An arginine on one of the target's helices reaches toward the binder, offering a charged tip for salt bridges and a long stem to pack against. Other arginines and a patch of nonpolar side chains lie nearby. The target is an antitoxin Xre/MbcA/ParS-like toxin-binding domain-containing protein from Pseudomonadota, and its partner is a 93-residue minibinder.

Target sequence: MYQAHAPKQPSNEPGFILAKATIRAATLLGITGRHLAEVIGSSESTVSRVASGERPLPPESKPGQMAALVVRIYRSLDALVGNDGDQRMRWISSYNDALHAVPKEAMLTPEGLVRVVTYLDGARALA

Starting binder: DKEIDALFEKAIEAAIKKQPGLSAEEIRDIFAVAREDIKKQFGKLMKEAGISSGKDIIKLLAGMSEEELQEIFDAANVPQEFAESLIEVIKNN

A model of the two together, with the target as the first chain:
């Protein structure tokens, strides 16, 4: 069995699992660490430490709850547009008539983040 | 395709049993993120081995050591617990 990785925290703690997934989802969606920090209500330095594996995103915390929604956005969007990263990035960055907003910008408020999640979940259910 | 989907579903079920600190939906969402990186690794292996089916890649993976599988999932940035769930399913099915 492979040895534990240093200097990171235990890899099976839920906050570190969520942290890793959130950073990867943000990359796949084409959003920056600065943008992610605003979405989850944390500082850029906190997001940098999350990305390095130094800080967790506890699922029960407010930043963790918002981060889980970012991961959910990735899943729902990927299900709709498939394995096309350019289409994912274009969708998130383009004005959406149903949302009356650019999804990437709408995510910056809690209300807008939930609207994007709800829209994508609904669209996925109809597809 | 169907075989790869079945692999992921079994690994998700195993992960849900092992990780009470995340909801089932959270685990499914996290696996969806990991799936893209895993598929890239599987595609690389398929190209190198000259195979094109999900059944053939599952057979190839089942023949690898746990150490080799861990290296593949490390390269895909898969969380350790989820990598363990995937390896368990590969080796026991």
């Amino acid at each position: 069995m492979y040895q534990a990785h240093a200097p990171k925290q235990p890899s099976n703690e839920p906050g570190f699992i969520l942290a890793k997934a959130t950073i990867r989802a943000a990359t796949l969606l084409g959003i920056t660490g600065r943008h992610l920090a605003e979405v989850i209500g944390s500082s850029e330095s906190t997001v940098s430490r999350v990305a390095s594996g130094e800080r967790p995103l506890p699922p029960e915390s407010k930043p963790g709850q918002m981060a889980a929604l970012v991961v959910r956005i990735y899943r729902s969007l990927d299900a709709l547009v498939g394995n096309d990263g350019d289409q994912r990035m274009r969708w998130i960055s383009s004005y959406n008539d149903a949302l009356h907003a650019v999804p990437k910008e709408a995510m910056l408020t809690p209300e807008g983040l939930v609207r994007v999640v709800t829209y994508l979940d609904g669209a996925r259910a109809l597809a | 395709d169907k075989e790869i989907d079945a692999l992921f579903e079994k690994a998700i079920e195993a992960a849900i049993k092992k990780q009470p600190g995340l909801s089932a939906e959270e685990i499914r969402d996290i696996f969806a993120v990991a799936r893209e990186d895993i598929k890239k690794q599987f595609g690389k292996l398929m190209k190198e081995a000259g195979i094109s089916s999900g059944k053939d890649i599952i057979k190839l993976l089942a023949g690898m050591s746990e150490e080799e599988l861990q290296e593949i999932f490390d390269a895909a940035n898969v969380p350790q617990e989820f990598a363990e769930s995937l390896i368990e399913v590969i080796k026991n099915n």

Every structure and outcome here is a model's prediction, with no experiment behind it.

That arginine is Arg75, and together with target Arg72 it pairs with Glu25 and Asp29 on the binder's second helix. Binder loops and the fifth helix gather around target Pro14 and Ile17. Each candidate mutates the binder and is compared with the parent sequence, the best design up to that point.

Q: What happens when Leu22, in a loop, is changed to Asn?

A: Computed binding goes down sharply. Leu22 rests against target Pro14, Ile17 and Pro59, whereas the Asn variant cannot be placed on the target with confidence. Asn is similar in size but polar, and probably a poor match for this greasy patch.

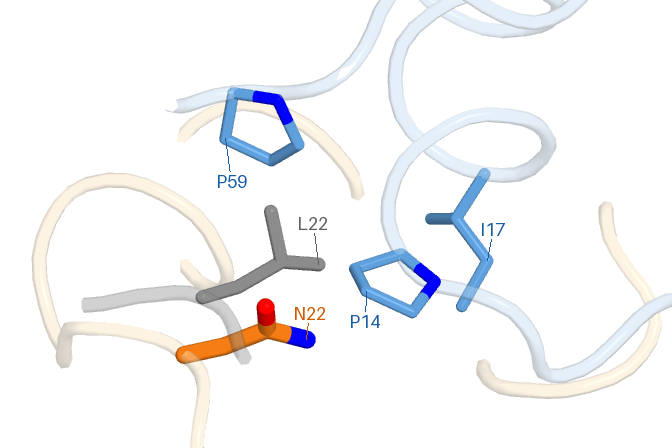
Leu22 to Asn, overlaid on the parent's pose near target Pro14, Ile17 and Pro59, with the old side chain gray, the new orange and target residues blue. In every panel, a dashed line is a polar contact in that particular model; the description keeps to bonds found in a majority of the models.

Q: How do Glu66 to Leu and Asp74 to Leu fare, both in the fourth helix?

A: The pair is predicted to be neutral. Neither position holds a lasting contact with the target, whether acidic or nonpolar, so the leucines apparently have nothing there to bury themselves against. Neither is kept.

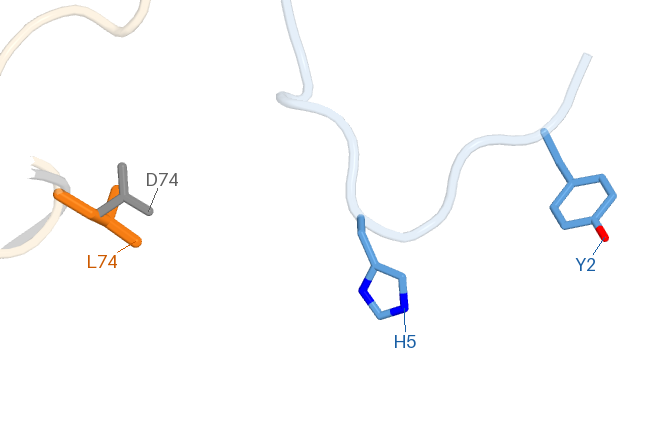
Asp74 to Leu, with target Tyr2 and His5.

Q: What about Asp29 to Val with Ala32 to Phe, in the second helix?

A: Predicted binding is far weaker. Asp29 lies against target Val71 and forms salt bridges with Arg72 and Arg75, while binder Ala32 also touches Arg75. The candidate has no reliable pose. Losing the charge or crowding the arginine with a ring could each be responsible.

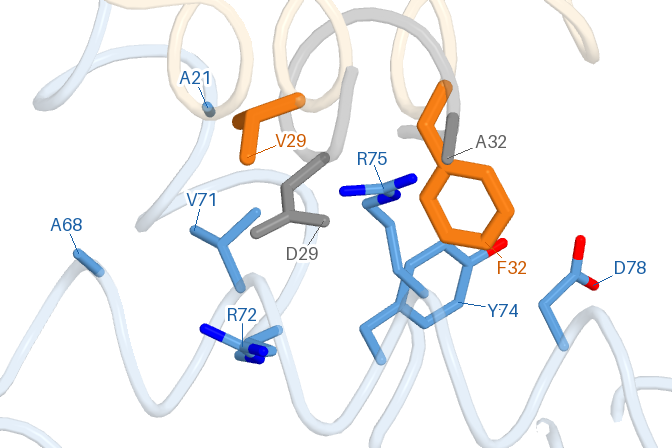
Asp29 to Val and Ala32 to Phe, with target Val71, Arg72, Tyr74 and Arg75.

Q: Further along that helix, what does Lys39 to Glu do?

A: It is predicted to improve binding. Neither side chain steadily touches the target, although binder Glu36 now meets target Leu28. The charge reversal may suit an arginine-rich surface at a distance, but direct contacts do not settle the reason. Glu39 enters the parent sequence.

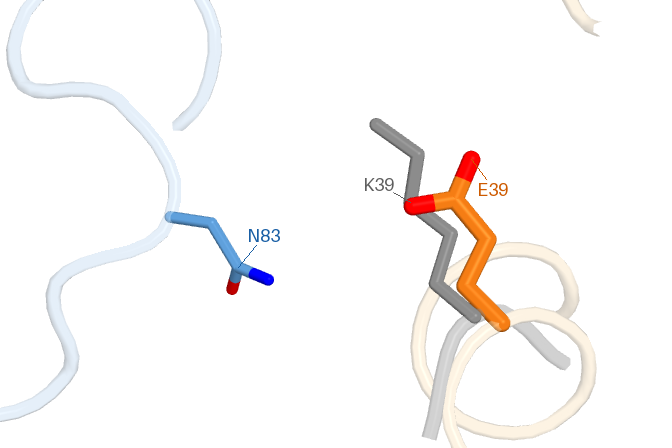
Lys39 to Glu, with target Asn83.

Q: And next door, Lys40 to Trp?

A: This is a predicted loss. Lys40 sits near the like charge of target Arg24, and Trp finds no stable contact. Removing a repulsion would ordinarily help, so the contacts leave this result unexplained. Lys40 stays.

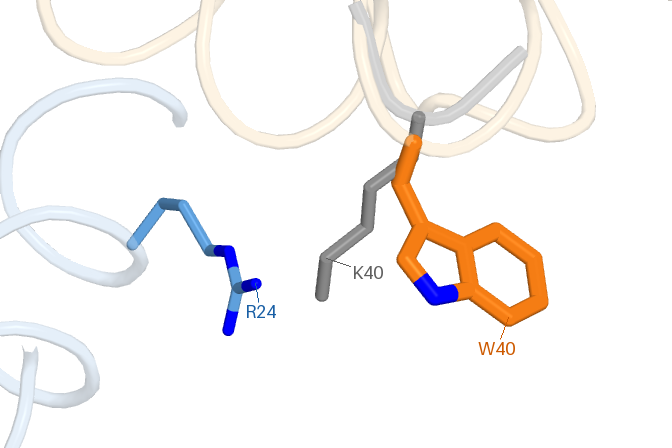
Lys40 to Trp, with target Arg24.

Q: What follows from Gln19 to Leu, in a loop, together with Asp29 to Trp?

A: Computed binding drops steeply, and the model no longer settles on a pose. In the parent sequence Gln19 touches target Pro14, and Asp29 pairs with target Arg72 and Arg75. A bulky, uncharged ring in place of that acid is a plausible cause, though the two mutations' effects cannot be separated.

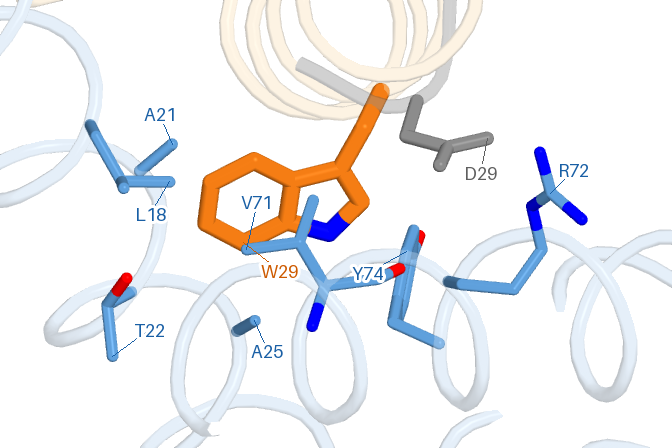
Asp29 to Trp, overlaid on the parent's pose, with target Leu18, Ala21, Val71, Arg72 and Tyr74.

Q: How does Glu26 to Leu, in the second helix, combine with Phe82 to Val, in the fifth?

A: Predicted binding is stronger. Glu26 only grazes target Pro59 and Ala68, whereas Leu settles against target Leu18 and Ala68. Val82 gives up the contact that Phe makes with target Ile17. Elsewhere, binder Gln19 reaches Ile17, binder Glu84 hydrogen-bonds to target Asn12, and binder Ile30 leaves Leu18. Covering nonpolar surface with leucine is a reasonable explanation, but neither mutation is tested alone. Both are carried forward.

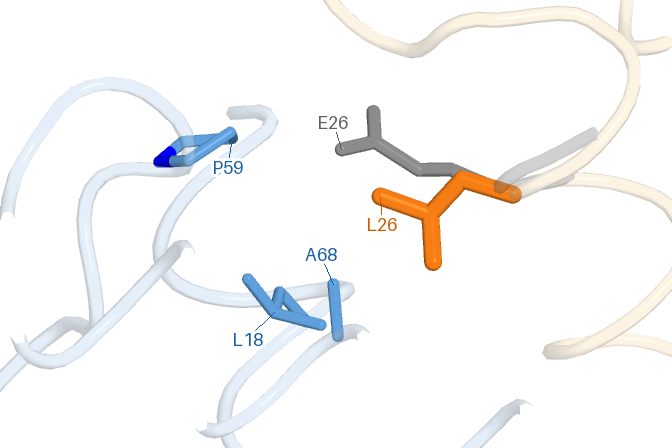
Glu26 to Leu, with target Leu18, Pro59 and Ala68.

Q: What is the effect of Asp37 to Thr, in the second helix?

A: The mutation is predicted to be deleterious. Asp37 forms a salt bridge with target Arg24; Thr still touches the arginine but has no charge to offer, which likely explains the loss. Binder Glu36 also trades its hydrogen bond to target Tyr74 for simple packing.

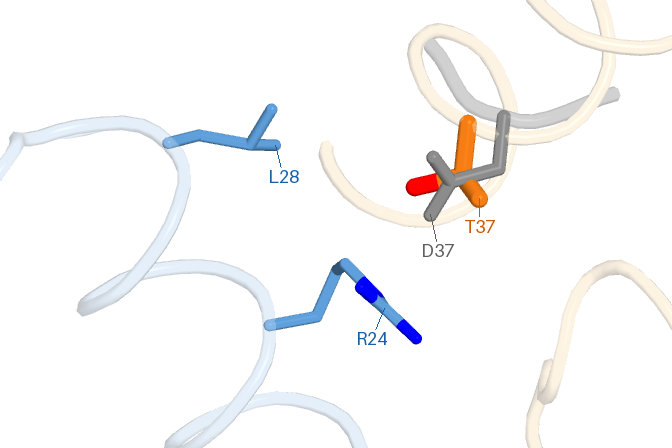
Asp37 to Thr, with target Arg24 and Leu28.

Q: Suppose the same helix takes Leu26 to Ala and Ala32 to Leu?

A: The result is a large predicted loss. Ala26 falls short of target Leu18 and Ala68, while Leu32 touches target Arg75 as Ala does. Binder Glu25 loses its salt bridge to Arg75, and binder Glu84 its hydrogen bond to target Asn12. Both the uncovered patch and extra bulk beside the arginine may contribute.

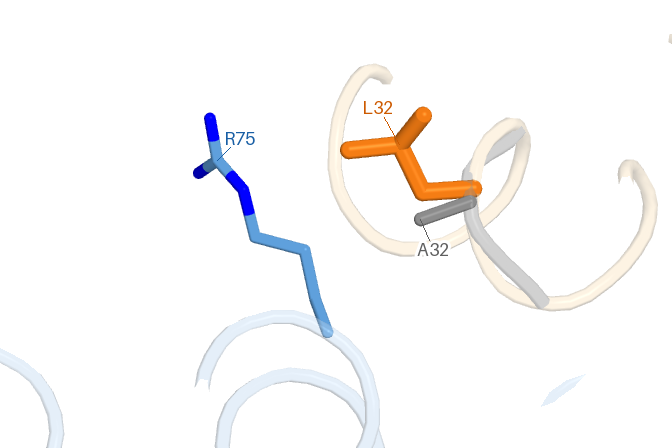
Ala32 to Leu, with target Arg75.

Q: What does Pro79 to Trp do, in the loop before the fifth helix?

A: Computed binding goes down. Trp keeps proline's contacts with target Ile17 and Lys20 and adds Ala21. New hydrogen bonds form elsewhere to target Lys20 and Asn83, while binder Gln19 slips off Ile17. These contacts do not readily explain the loss; perhaps proline's rigid ring helps shape the loop.

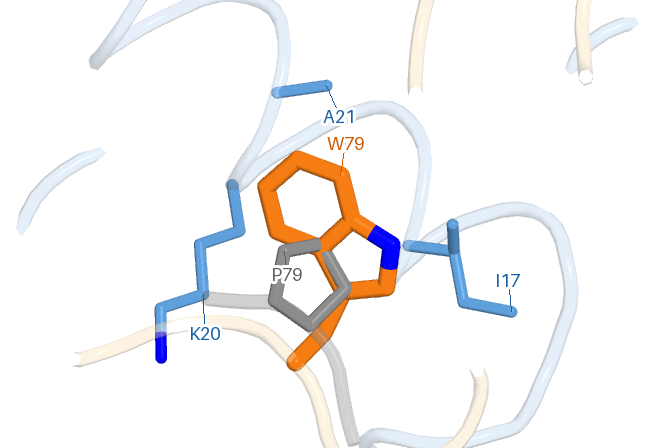
Pro79 to Trp, with target Ile17, Lys20 and Ala21.

Q: Back on the second helix, how does Val33 to Met fare?

A: It is predicted to impair binding severely. Val33 fits among target Arg24, Ala25 and Tyr74, and Met extends to Ala21 and Leu28 as well. However, binder Glu25 and Asp29 both lose their salt bridges to target Arg75, and Asp29 leaves target Val71. The longer side chain may shift the helix, gaining local contact at the expense of charge pairing.

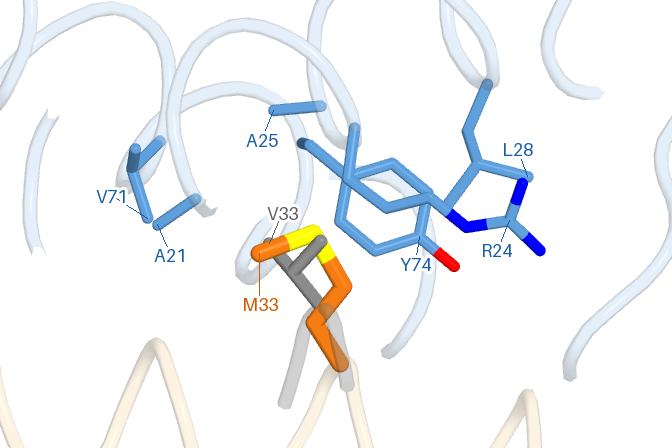
Val33 to Met, with target Ala21, Arg24, Ala25, Leu28 and Tyr74.

Q: What comes of Glu48 to Lys, in the second helix, plus Glu81 to Ile, in the fifth?

A: Together they give a predicted gain. Position 48 has no steady target contact in either form. At 81, both Glu and Ile touch target Ile17, and a branched hydrocarbon is plausibly the better partner, though an effect of Lys48 cannot be excluded. The gain comes despite binder Pro79 leaving Ile17 and binder Glu84 losing its hydrogen bond to target Asn12. Both mutations join the parent sequence.

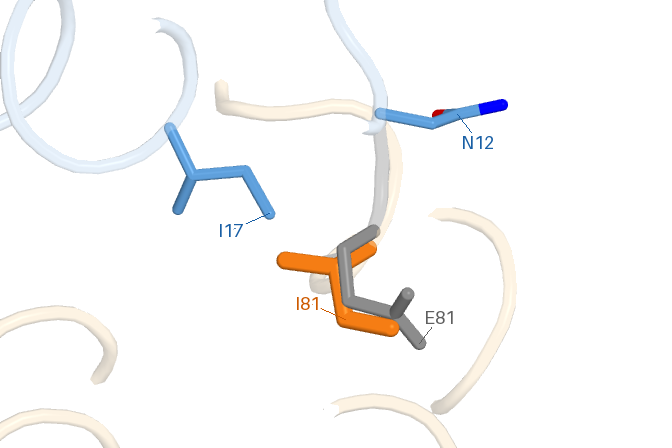
Glu81 to Ile, with target Asn12 and Ile17.

Q: In those same helices, what about Glu36 to Gln with Val89 to Ala?

A: Computed binding is essentially unchanged, and neither is adopted. Gln keeps the contact with target Leu28 and the hydrogen bond to Tyr74. It loses a salt bridge to target Arg88, but also escapes the like charge of Asp78 and hydrogen-bonds to Asn83, so the effects may cancel. Position 89 makes no lasting target contact either way.

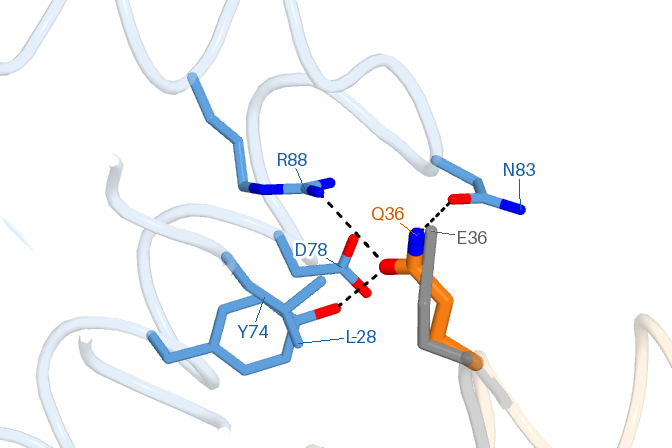
Glu36 to Gln, with target Leu28, Tyr74, Asp78, Asn83 and Arg88.

Q: What happens with Asp37 to Ile?

A: Predicted binding is weaker. Ile lies against target Arg24 without the salt bridge, and binder Lys40 no longer sits close to that arginine. As with Thr, packing seems an inadequate substitute for an opposite charge.

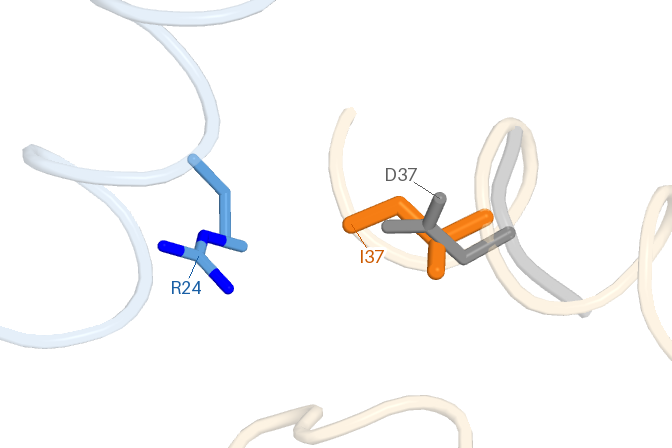
Asp37 to Ile, with target Arg24.

Q: And Glu36 to Ala?

A: This mutation is predicted to be neutral, so Glu36 stays. Ala still touches target Leu28 but gives up the bonds to target Tyr74 and Arg88, along with the repulsion from Asp78. The acid's attractions and costs appear roughly balanced.

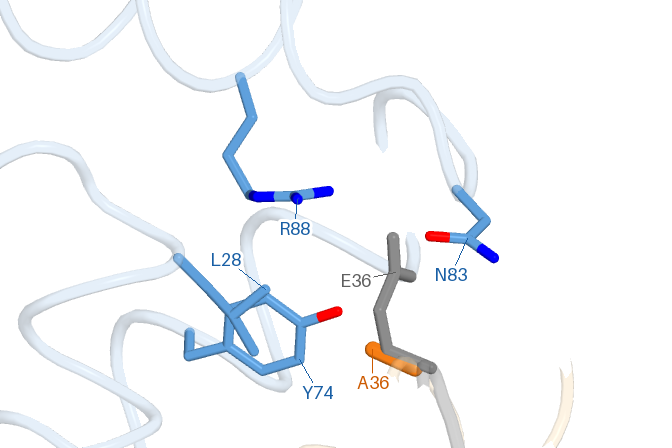
Glu36 to Ala, with target Leu28, Tyr74, Asn83 and Arg88.

Q: How does a candidate with Gln19 to Leu and Asp37 to Tyr compare?

A: The pair is predicted to impair binding. Leu19 retains target Ile17 but loses Pro14 and the hydrogen bond to the backbone of Asn12. Tyr37 touches target Arg24 and Leu28 and hydrogen-bonds to the arginine's backbone, replacing the salt bridge. Among other shifts, binder Glu36 loses its bond to target Tyr74. The result fits a preference for an acid at 37, although Leu19 may share the blame.

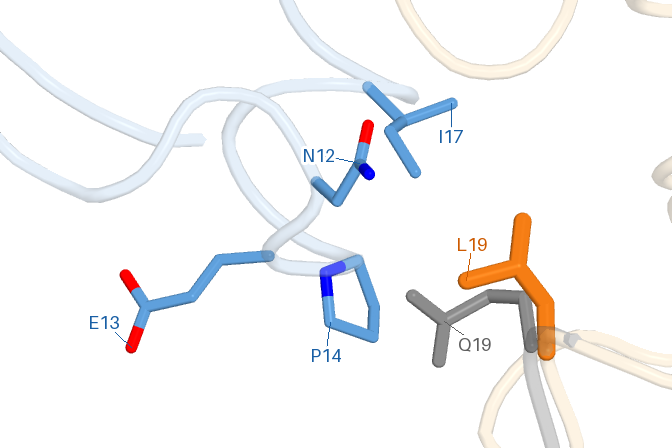
Gln19 to Leu, with target Asn12, Glu13, Pro14 and Ile17.

Q: What does Glu36 to Gln do by itself?

A: Predicted binding holds about level, and the parent sequence stands. Gln again exchanges the salt bridge with target Arg88 and the repulsion from Asp78 for a hydrogen bond to Asn83. This suggests that Val89 to Ala masks no sizeable effect in the earlier pairing.

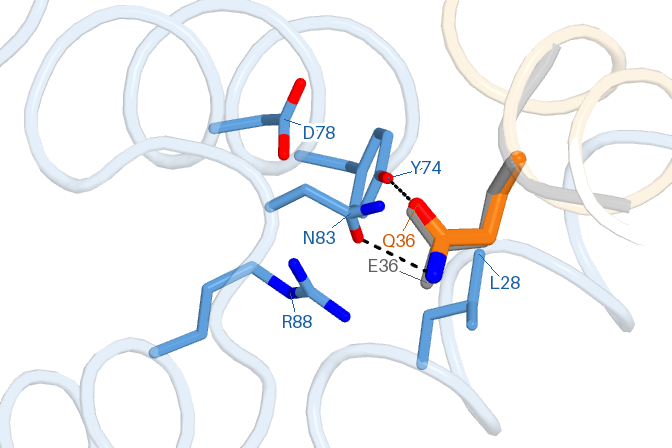
Glu36 to Gln, with target Leu28, Tyr74, Asp78, Asn83 and Arg88.

Q: What results from Leu22 to Gly together with Leu26 to Phe?

A: Computed binding goes down by a wide margin. Gly22 loses leucine's hold on target Pro14, Ile17 and Pro59. Phe26 keeps target Leu18 but touches Ile17 instead of Ala68. Binder Gln19 also parts from Pro14 and Ile17, and binder Asp29 from target Val71. Given the result with Asn22, removing Leu22 probably matters, while the ring's own effect is unresolved.

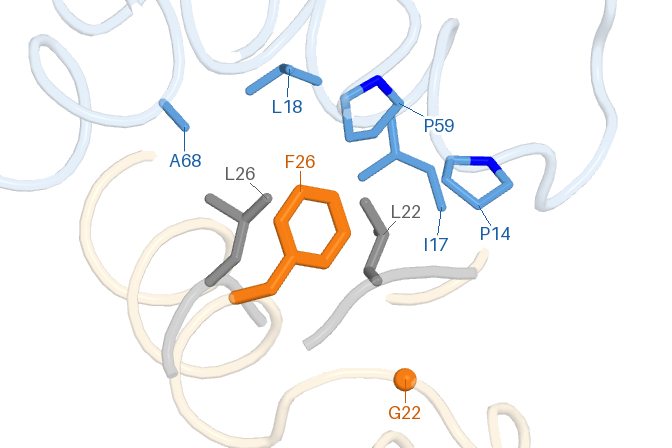
Leu22 to Gly and Leu26 to Phe, with target Pro14, Ile17, Leu18, Pro59 and Ala68.

The best design overall carries Glu26 to Leu, Lys39 to Glu, Glu48 to Lys, Glu81 to Ile and Phe82 to Val. Its predicted binding is far stronger than the starting binder's, and its interface is modelled with confidence.

Final sequence: DKEIDALFEKAIEAAIKKQPGLSAELIRDIFAVAREDIEKQFGKLMKKAGISSGKDIIKLLAGMSEEELQEIFDAANVPQIVAESLIEVIKNN

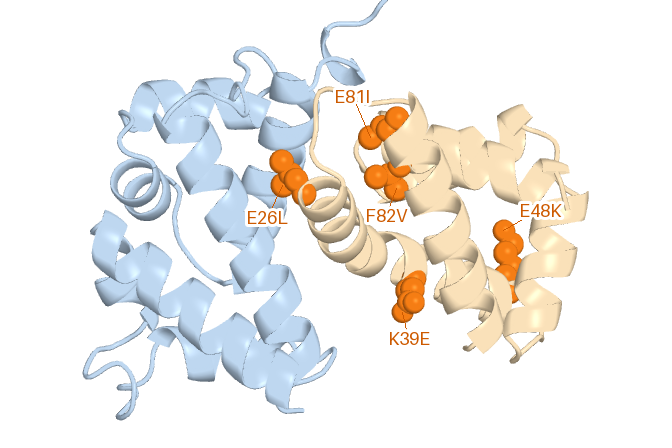
The final complex, with the target pale blue, the binder pale orange and side chains that differ from the start as orange spheres.

Against this target, the predictions favor nonpolar side chains over the hydrophobic patch and acids facing the arginines. Binder Leu22 covers target Pro14, Ile17 and Pro59. Binder Leu26 meets target Leu18 and Ala68, and binder Ile81 meets target Ile17, though support for these two comes from paired mutations. Binder Asp37 pairs with target Arg24, and binder Glu25 and Asp29 with target Arg72 and Arg75; of these acids, only Asp37 is tested alone. Glu is also favored over Lys at binder position 39, without steady contact.

Between those salt bridges, the predictions favor compact binder residues, Val at 33 and possibly Ala at 32, while position 36 accepts Glu, Gln or Ala. They argue against making position 22 polar, shrinking the leucines at 22 or 26, removing the charge at 29 or 37, and placing Met at 33 or Trp at 40 or 79. A larger side chain can touch more of this target and still be predicted to bind it less well.